# Minibinder variants against a Yersinia tail fiber assembly protein

The binder covers a mostly helical surface of a tail fiber assembly protein from Yersinia. Two helical stretches and the loop between them present exposed nonpolar side chains, with acidic residues toward the loop and basic residues along the second stretch. The 92-residue minibinder lies across this surface with its first and third helices.

Target sequence, possibly a single domain of the protein: MNDIWTGTAWEIDQQALKARHIATASQQKTALINQVSDHINILHDAIAIDNQQTDIQQLAALKQYRVALMRIDPDTAPEIDWPALPQ

Starting binder: SKSAKKALLNDLENFEEILKEVLEGPGGEEYKKLEEKAEEKIVKAIEKAETPEDIKKIYKILDKLQDIAVEAEYDPSKELIKEAEELLEELD

Computed backbone of the complex, before any changes:
């Protein structure tokens, strides 16, 4: 038995609101992943040329942060526990 | 370089850690074979790496393998395994 619409326009508006929250969270996830990926690539380039000043511990922390971002499910928006940037 | 190779080995460990849950789920035996192949090929590539270009190639492949491992937590498939195997073939 399907639940019947109650206050029909209101239910459609709530679905639209949820969809906007999901889209916003998806965009934020992508932006944060791109930003940290750029930072990681800079550290990878420095490591590749054997730069002794490179912070290997910071690199590891940034990669853990990126994995946490990748695990974010935008479908749970707006109730998302965004990981903190390690610095 | 010693620092670069240590960082790459840490990346491999992260990939393997992410896969632990995948190994217990659907298709886990195939993902276990993938993990063993990845470790063999990545360690060999790290040992052979001589230039910055060699190092960059390996970390880019490891980043993509991490992405695959996280996706496999939600939707393990044989297509993800094939994608990962194609990435590993780039190390040959």

All structures and outcomes here are computed, with each variant judged on its predicted interface rather than in an assay. Each is made from and compared with the parent, the best design up to that point.

## Variant 1

Isoleucine 18 to glutamate in binder helix 1, together with tyrosine 59 to histidine in helix 3, is predicted to bind more weakly. In the parent, Ile18 rests against target Val67 and Tyr59 against target His44. The variant cannot be placed reliably on the target, so its contacts are unknown. A charge beside a valine and a smaller, more polar ring could each cost nonpolar packing, but their effects cannot be separated. The starting design remains the parent.

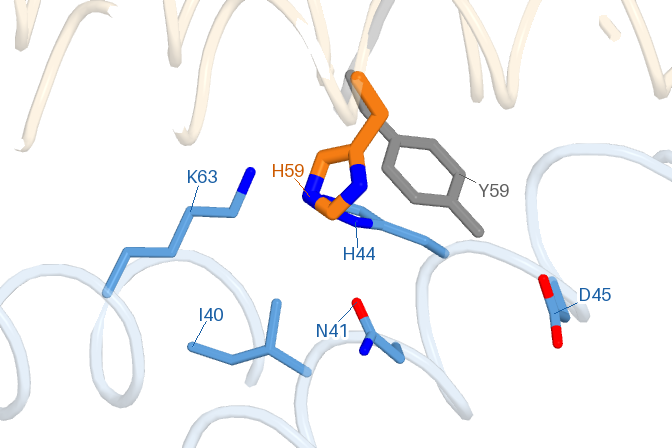
Tyrosine 59 to histidine, overlaid on the parent's pose, with the old side chain gray, the new one orange and target residues, including Asn41, His44 and Asp45, blue. These views use one predicted model apiece and draw its polar contacts as dashes; the description keeps to bonds found in a majority of the models.

## Variant 2

Swapping aspartate 63 to glutamine in binder helix 3 weakens predicted binding. The aspartate forms salt bridges with target Lys63 and Arg66. Glutamine can hydrogen bond but has no charge, so it probably suits this basic patch less well, although the modelled complex is too uncertain to show what it does. Asp63 stays.

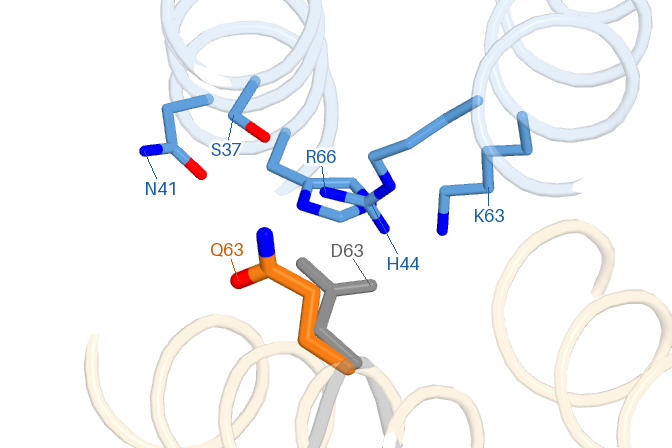
Aspartate 63 to glutamine, overlaid on the parent's pose, near target His44, Lys63 and Arg66.

## Variant 3

With tyrosine 59 to phenylalanine, the binder is predicted to bind far more tightly. Tyrosine lies against target His44, while phenylalanine keeps that contact and also reaches target Ile47 and Leu59. The side chains differ only by a hydroxyl, which is costly to bury without a hydrogen-bond partner. Removing it probably lets the ring settle among the nonpolar residues. This variant becomes the parent.

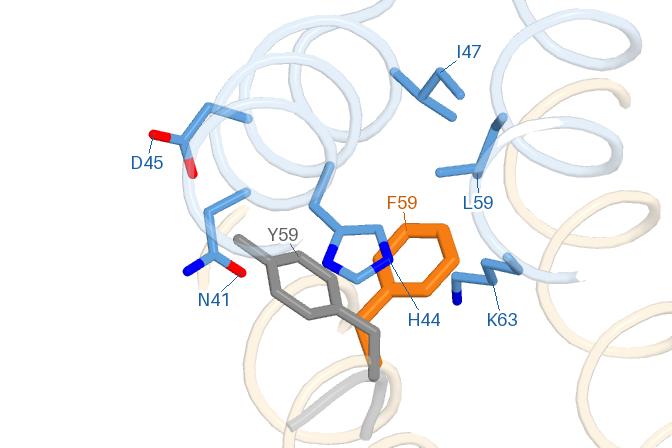
Tyrosine 59 to phenylalanine among target His44, Ile47 and Leu59.

## Variant 4

Glutamine 66 to leucine, in binder helix 3, leaves predicted binding about the same. The glutamine only grazes target Lys63, Arg66 and Met70, whereas leucine sits against target Val67. The new contact is chemically well matched but brings no clear benefit, and the swap is not kept.

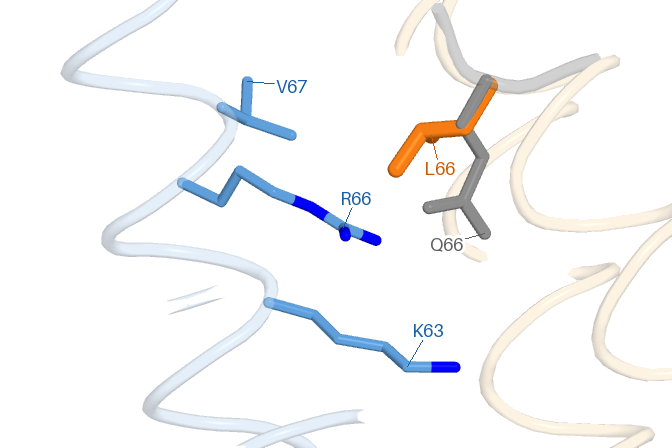
Glutamine 66 to leucine beside target Lys63, Arg66 and Val67.

## Variant 5

Tyrosine 74 to glutamine, late in binder helix 3, is predicted to bind about as tightly as the parent. The tyrosine's hydrogen bond to the backbone of target Arg71 gives way to a glancing contact. Elsewhere, target Arg66 trades its salt bridge with binder Asp63 for one with binder Asp67. Either the hydrogen bond is worth little or the rearrangement offsets its loss. The parent is retained.

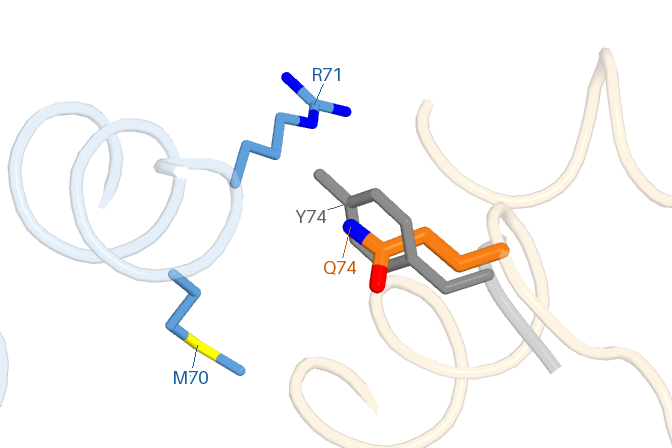
Tyrosine 74 to glutamine near target Met70 and Arg71.

## Variant 6

Changing tyrosine 74 to glutamate makes no appreciable difference to predicted binding. The backbone hydrogen bond to target Arg71 disappears, and glutamate finds no lasting partner despite the nearby arginine. This suggests that the binder depends little on that bond. The swap is set aside.

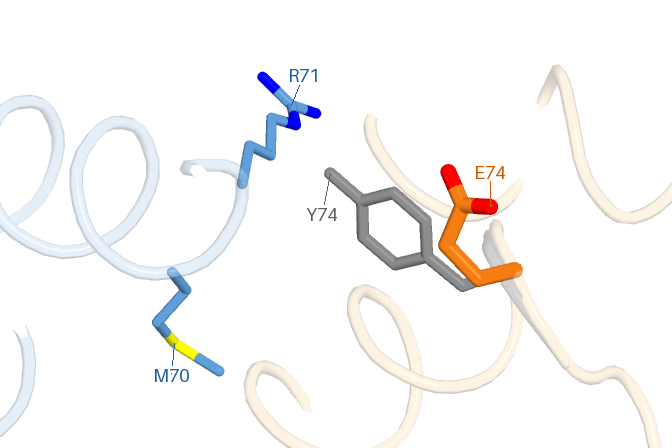
Tyrosine 74 to glutamate near target Met70 and Arg71.

## Variant 7

After swapping tyrosine 74 to lysine, predicted binding is essentially level. Lysine hydrogen bonds to the target backbone at Met70 instead of Arg71, and brings its positive charge close to that of target Lys29. Target Arg66 again switches from binder Asp63 to Asp67. These effects may cancel, but a tolerant edge position more simply explains why neutral, acidic and basic replacements fare alike. Tyr74 stays.

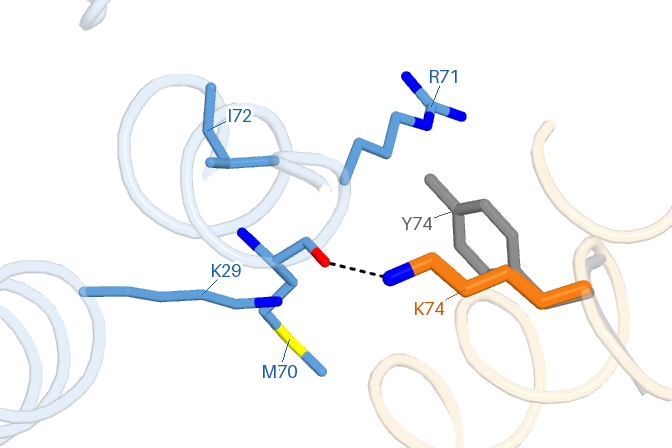
Tyrosine 74 to lysine with target Lys29, Met70 and Arg71.

## Variant 8

Asparagine 14 to leucine, in binder helix 1, is predicted to bind more tightly. Asparagine hardly reaches target Val67, but leucine packs against both that valine and target Lys63. The hydrocarbon stem of a lysine is a useful nonpolar surface, so the gain plausibly comes from covering it along with the valine. Elsewhere, binder Lys6 gains contact with target Ile56, and binder Asp67 loosens from target Met70. Leu14 joins Phe59 in the new parent.

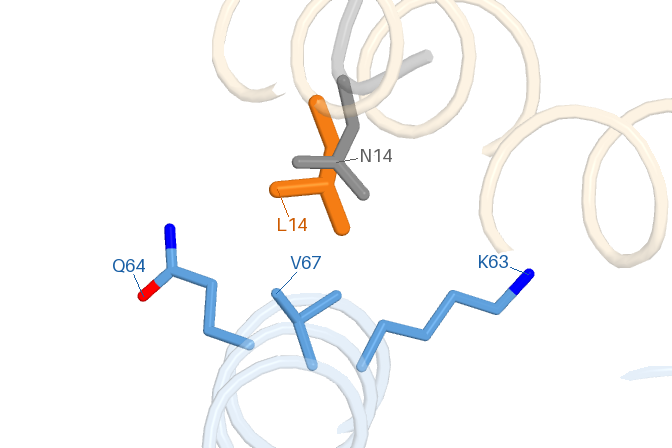
Asparagine 14 to leucine facing target Lys63, Gln64 and Val67.

## Variant 9

Tyrosine 74 to glutamine, now on the parent carrying Leu14, has little effect on predicted binding. The hydrogen bond to the backbone of target Arg71 is lost, and glutamine makes no consistent contact. With no salt bridge shifting this time, the case that the bond is dispensable grows stronger. The parent is unchanged.

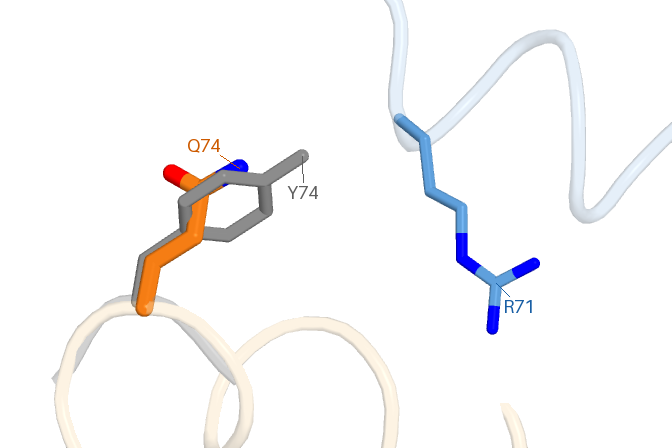
Tyrosine 74 to glutamine beside target Arg71.

## Variant 10

Serine 3 to isoleucine in binder helix 1 and aspartate 67 to glutamate in helix 3 together tighten predicted binding. Serine touches target Ile47, whereas the larger isoleucine lies against target Gln52 and Thr54 in the loop and Ile56 just beyond. Glutamate, a methylene longer than aspartate, rests on target Met70, which the aspartate only brushes. Binder Lys56 loses its packing against target Asp45. Better coverage at either site could account for the gain, and both swaps are carried forward.

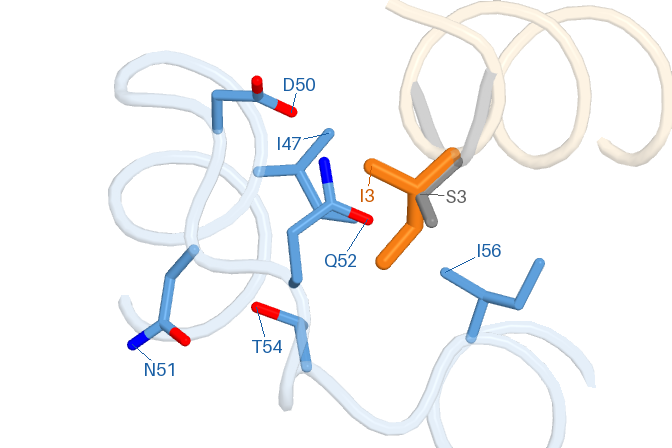
Serine 3 to isoleucine with target Ile47, Gln52, Thr54 and Ile56.

## Variant 11

The binder with isoleucine 3 to tyrosine and glutamate 67 to isoleucine is predicted to bind more weakly. Tyrosine keeps contact with target Gln52 and Ile56 and adds a hydrogen bond to the Gln52 backbone, but gives up target Thr54. Isoleucine meets target Met70 as glutamate does. The flat ring may fit the loop less well, or the lost charge may matter near the target's basic residues. The contacts do not settle which, and neither swap is kept.

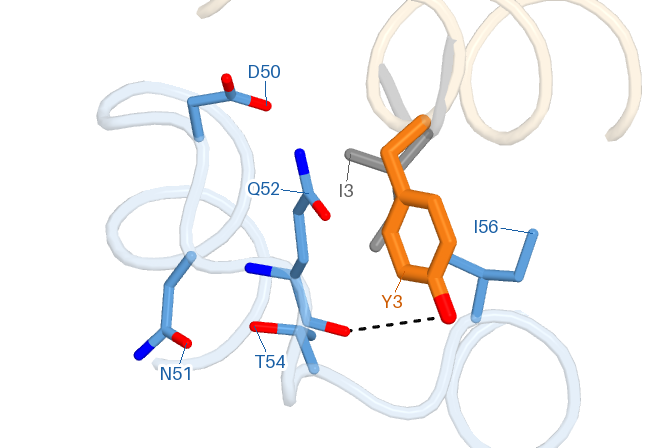
Isoleucine 3 to tyrosine beside target Gln52, Thr54 and Ile56.

## Variant 12

Predicted binding weakens when asparagine 10 to valine is combined with aspartate 11 to tryptophan in binder helix 1. Valine settles on target Ala60, where asparagine only skims Ala60 and Ile56. Tryptophan holds no stable contact, so the aspartate's packing and salt bridge with target Lys63 are gone.

The effects spread. Binder Asp63 also loses its bridge to that lysine, binder Ala7 leaves target Ile56, and Phe59 leaves target Leu59. New contacts from binder Ile3 to target Ile47 and Asp50, and from Leu14 to target Gln64, do not compensate. Depriving target Lys63 of its acidic partners is a likely cause, though neither swap is tested alone. The parent stands.

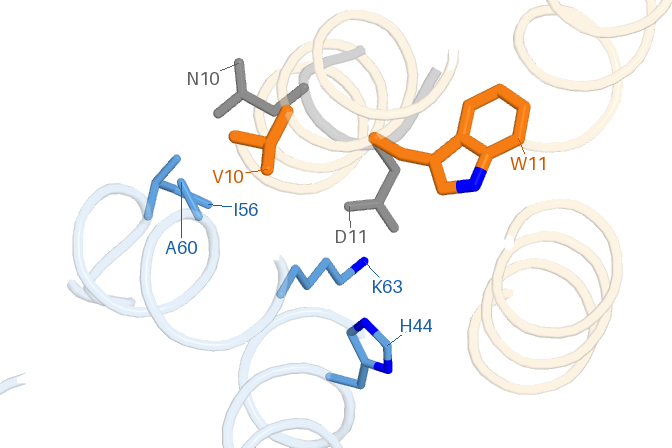
Asparagine 10 to valine and aspartate 11 to tryptophan near target Ile56, Ala60 and Lys63.

## Variant 13

Proline 52 to alanine with isoleucine 55 to leucine, both early in binder helix 3, is predicted to bind much like the parent. Alanine keeps the proline's contact with target Ala48 but not Ile49, and leucine sits more loosely on Ala48 than isoleucine does. Binder Phe59 also loses touch with target Leu59. The contacts do not explain why this thinner packing is tolerated. Neither swap is adopted.

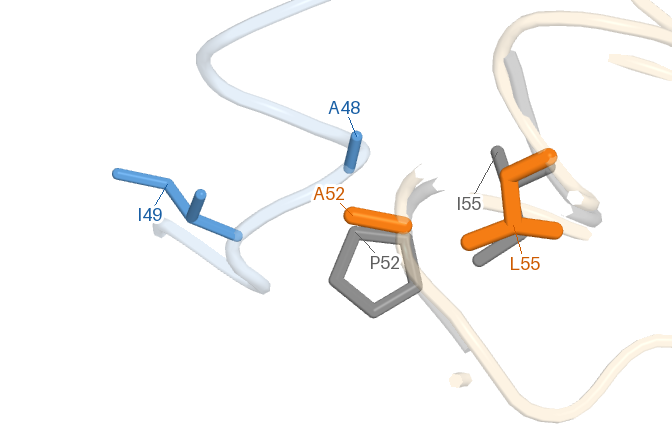
Proline 52 to alanine and isoleucine 55 to leucine opposite target Ala48 and Ile49.

## Variant 14

Pairing isoleucine 3 to threonine with aspartate 11 to asparagine gives weaker predicted binding. The smaller threonine loses target Thr54 and scarcely reaches Gln52 and Ile56. Asparagine still lies against target Lys63, but a neutral hydrogen bond replaces the salt bridge. Reduced packing, lost charge pairing or both could be responsible, and the parent keeps Ile3 and Asp11.

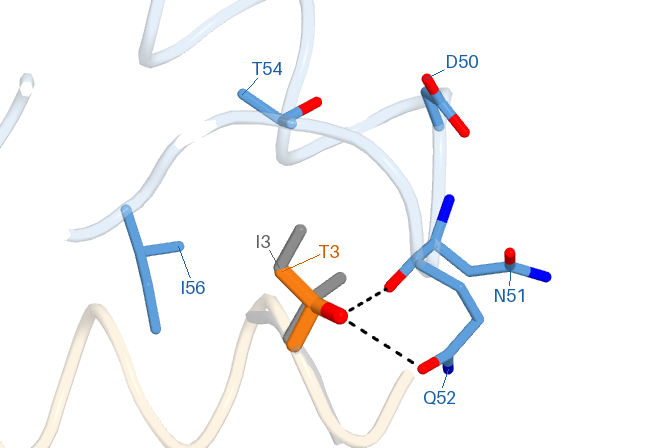
Isoleucine 3 to threonine beside target Gln52, Thr54 and Ile56.

## Variant 15

Valine 70 to methionine, in binder helix 3, is predicted to bind more weakly. Valine sits against target Met70, and the new side chain touches both that residue and target Val67, so lost contact is not the explanation. A long, flexible side chain may cost more to hold in place, or may crowd a site that fits the compact valine. Val70 is retained.

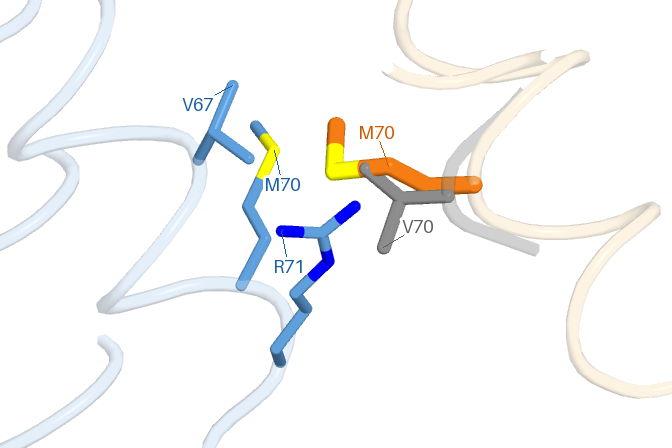
Binder valine 70 to methionine with target Val67, Met70 and Arg71.

## Variant 16

Swapping proline 52 to lysine barely moves predicted binding. Like alanine before it, lysine stays on target Ala48 and lets go of Ile49. The proline ring and its reach to that isoleucine both appear nonessential. The parent carries on unchanged.

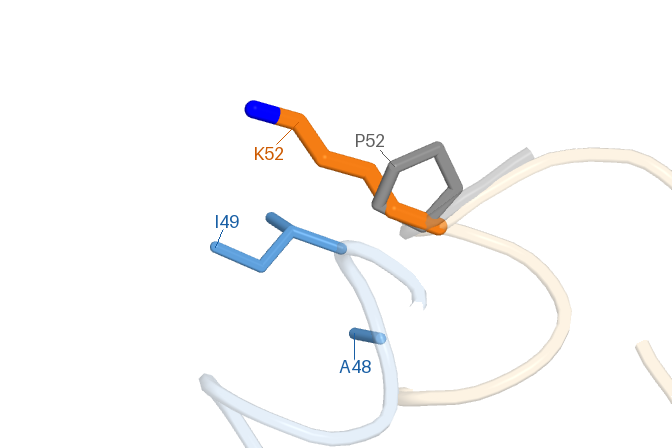
Proline 52 to lysine opposite target Ala48 and Ile49.

## Variant 17

With phenylalanine 59 to lysine, the binder is predicted to bind far more weakly. Lysine keeps contact with target His44 and hydrogen bonds to target Asn41, but abandons Ile47 and Leu59. Binder Lys56 also comes off target Ala48. A charged group is probably a poor match for this largely nonpolar site, in keeping with the preference for phenylalanine over the more polar tyrosine. Phe59 stays.

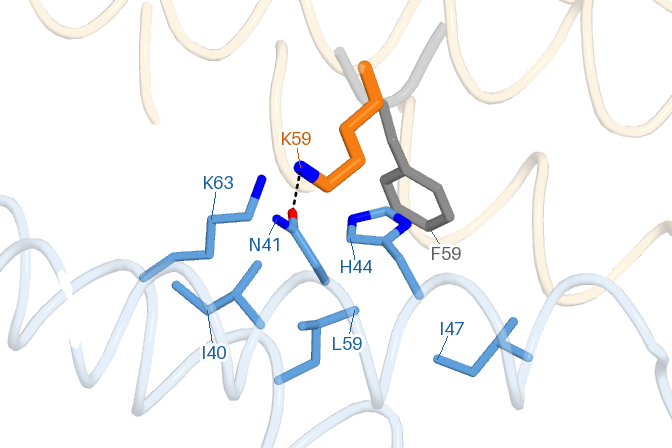
Phenylalanine 59 to lysine among target Asn41, His44, Ile47 and Leu59.

## Variant 18

Serine 1 to alanine, in the binder's N-terminal loop, is predicted to bind about equally well. Serine touches and hydrogen bonds to target Asp50, while alanine makes only faint contact. A hydrogen bond at a mobile chain end competes with water and probably adds little. The swap is not taken up.

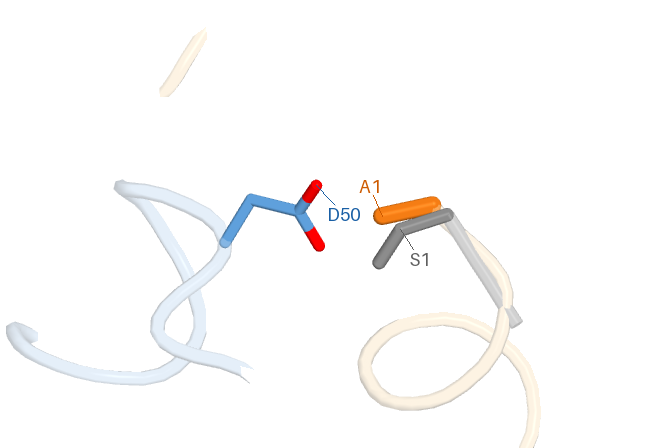
Serine 1 to alanine beside target Asp50.

## Variant 19

Glutamate 67 to asparagine plus valine 70 to aspartate weakens predicted binding sharply. In the parent, both binder residues lie against target Met70. The shorter asparagine nearly loses it, and aspartate stays in contact but sets a carboxylate against its nonpolar side chain. That mismatch is a plausible cause, although the change at binder position 67 may share in the loss. Neither swap is kept.

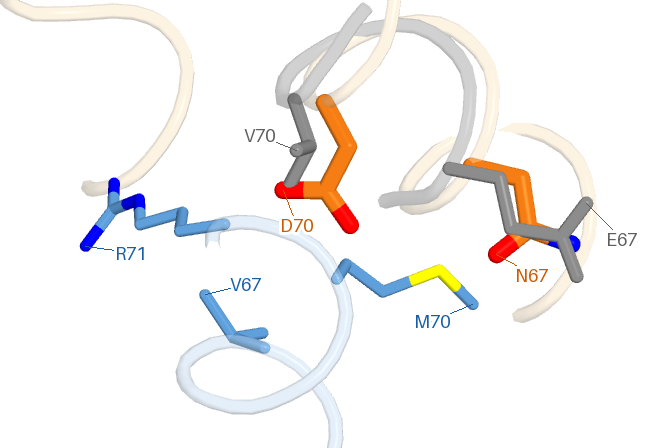
Valine 70 to aspartate and glutamate 67 to asparagine near target Val67, Met70 and Arg71.

## The best design

Variant 10 ranks highest and is predicted to bind far more tightly than the starting design. It carries tyrosine 59 to phenylalanine, asparagine 14 to leucine, serine 3 to isoleucine and aspartate 67 to glutamate, and its interface is modelled with confidence.

Final binder: SKIAKKALLNDLELFEEILKEVLEGPGGEEYKKLEEKAEEKIVKAIEKAETPEDIKKIFKILDKLQEIAVEAEYDPSKELIKEAEELLEELD

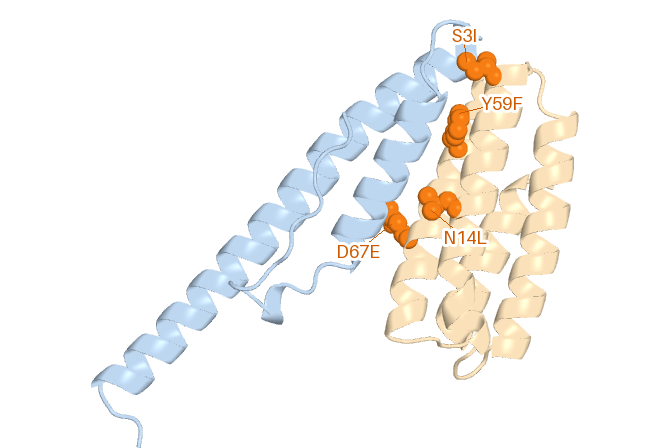
The whole final complex, with the target pale blue, the binder pale orange and the side chains that differ from the start as orange spheres.

## What this target wants from a binder

The predictions favor well-fitted nonpolar side chains on the target's exposed hydrophobic residues. The clearest case is phenylalanine at binder position 59, against target His44, Ile47 and Leu59. Single swaps also support leucine at position 14, over target Lys63 and Val67, and a compact valine at position 70, on target Met70. Isoleucine at position 3 by the target loop and glutamate at position 67 are favored as a pair. Binder Ile18 also covers target Val67, though its contribution is never isolated.

The predictions also favor acidic partners for target Lys63 and Arg66. Binder Asp63 has direct support, while the evidence for Asp11 comes from paired swaps.

What to avoid, on these predictions, is a polar or charged group at binder position 59, a long side chain or probably an acid at position 70, and loss of the charge at position 63 and probably 11. Binder positions 1, 52, 55, 66 and 74 tolerate the replacements tried, with no clear predicted gain from any of them.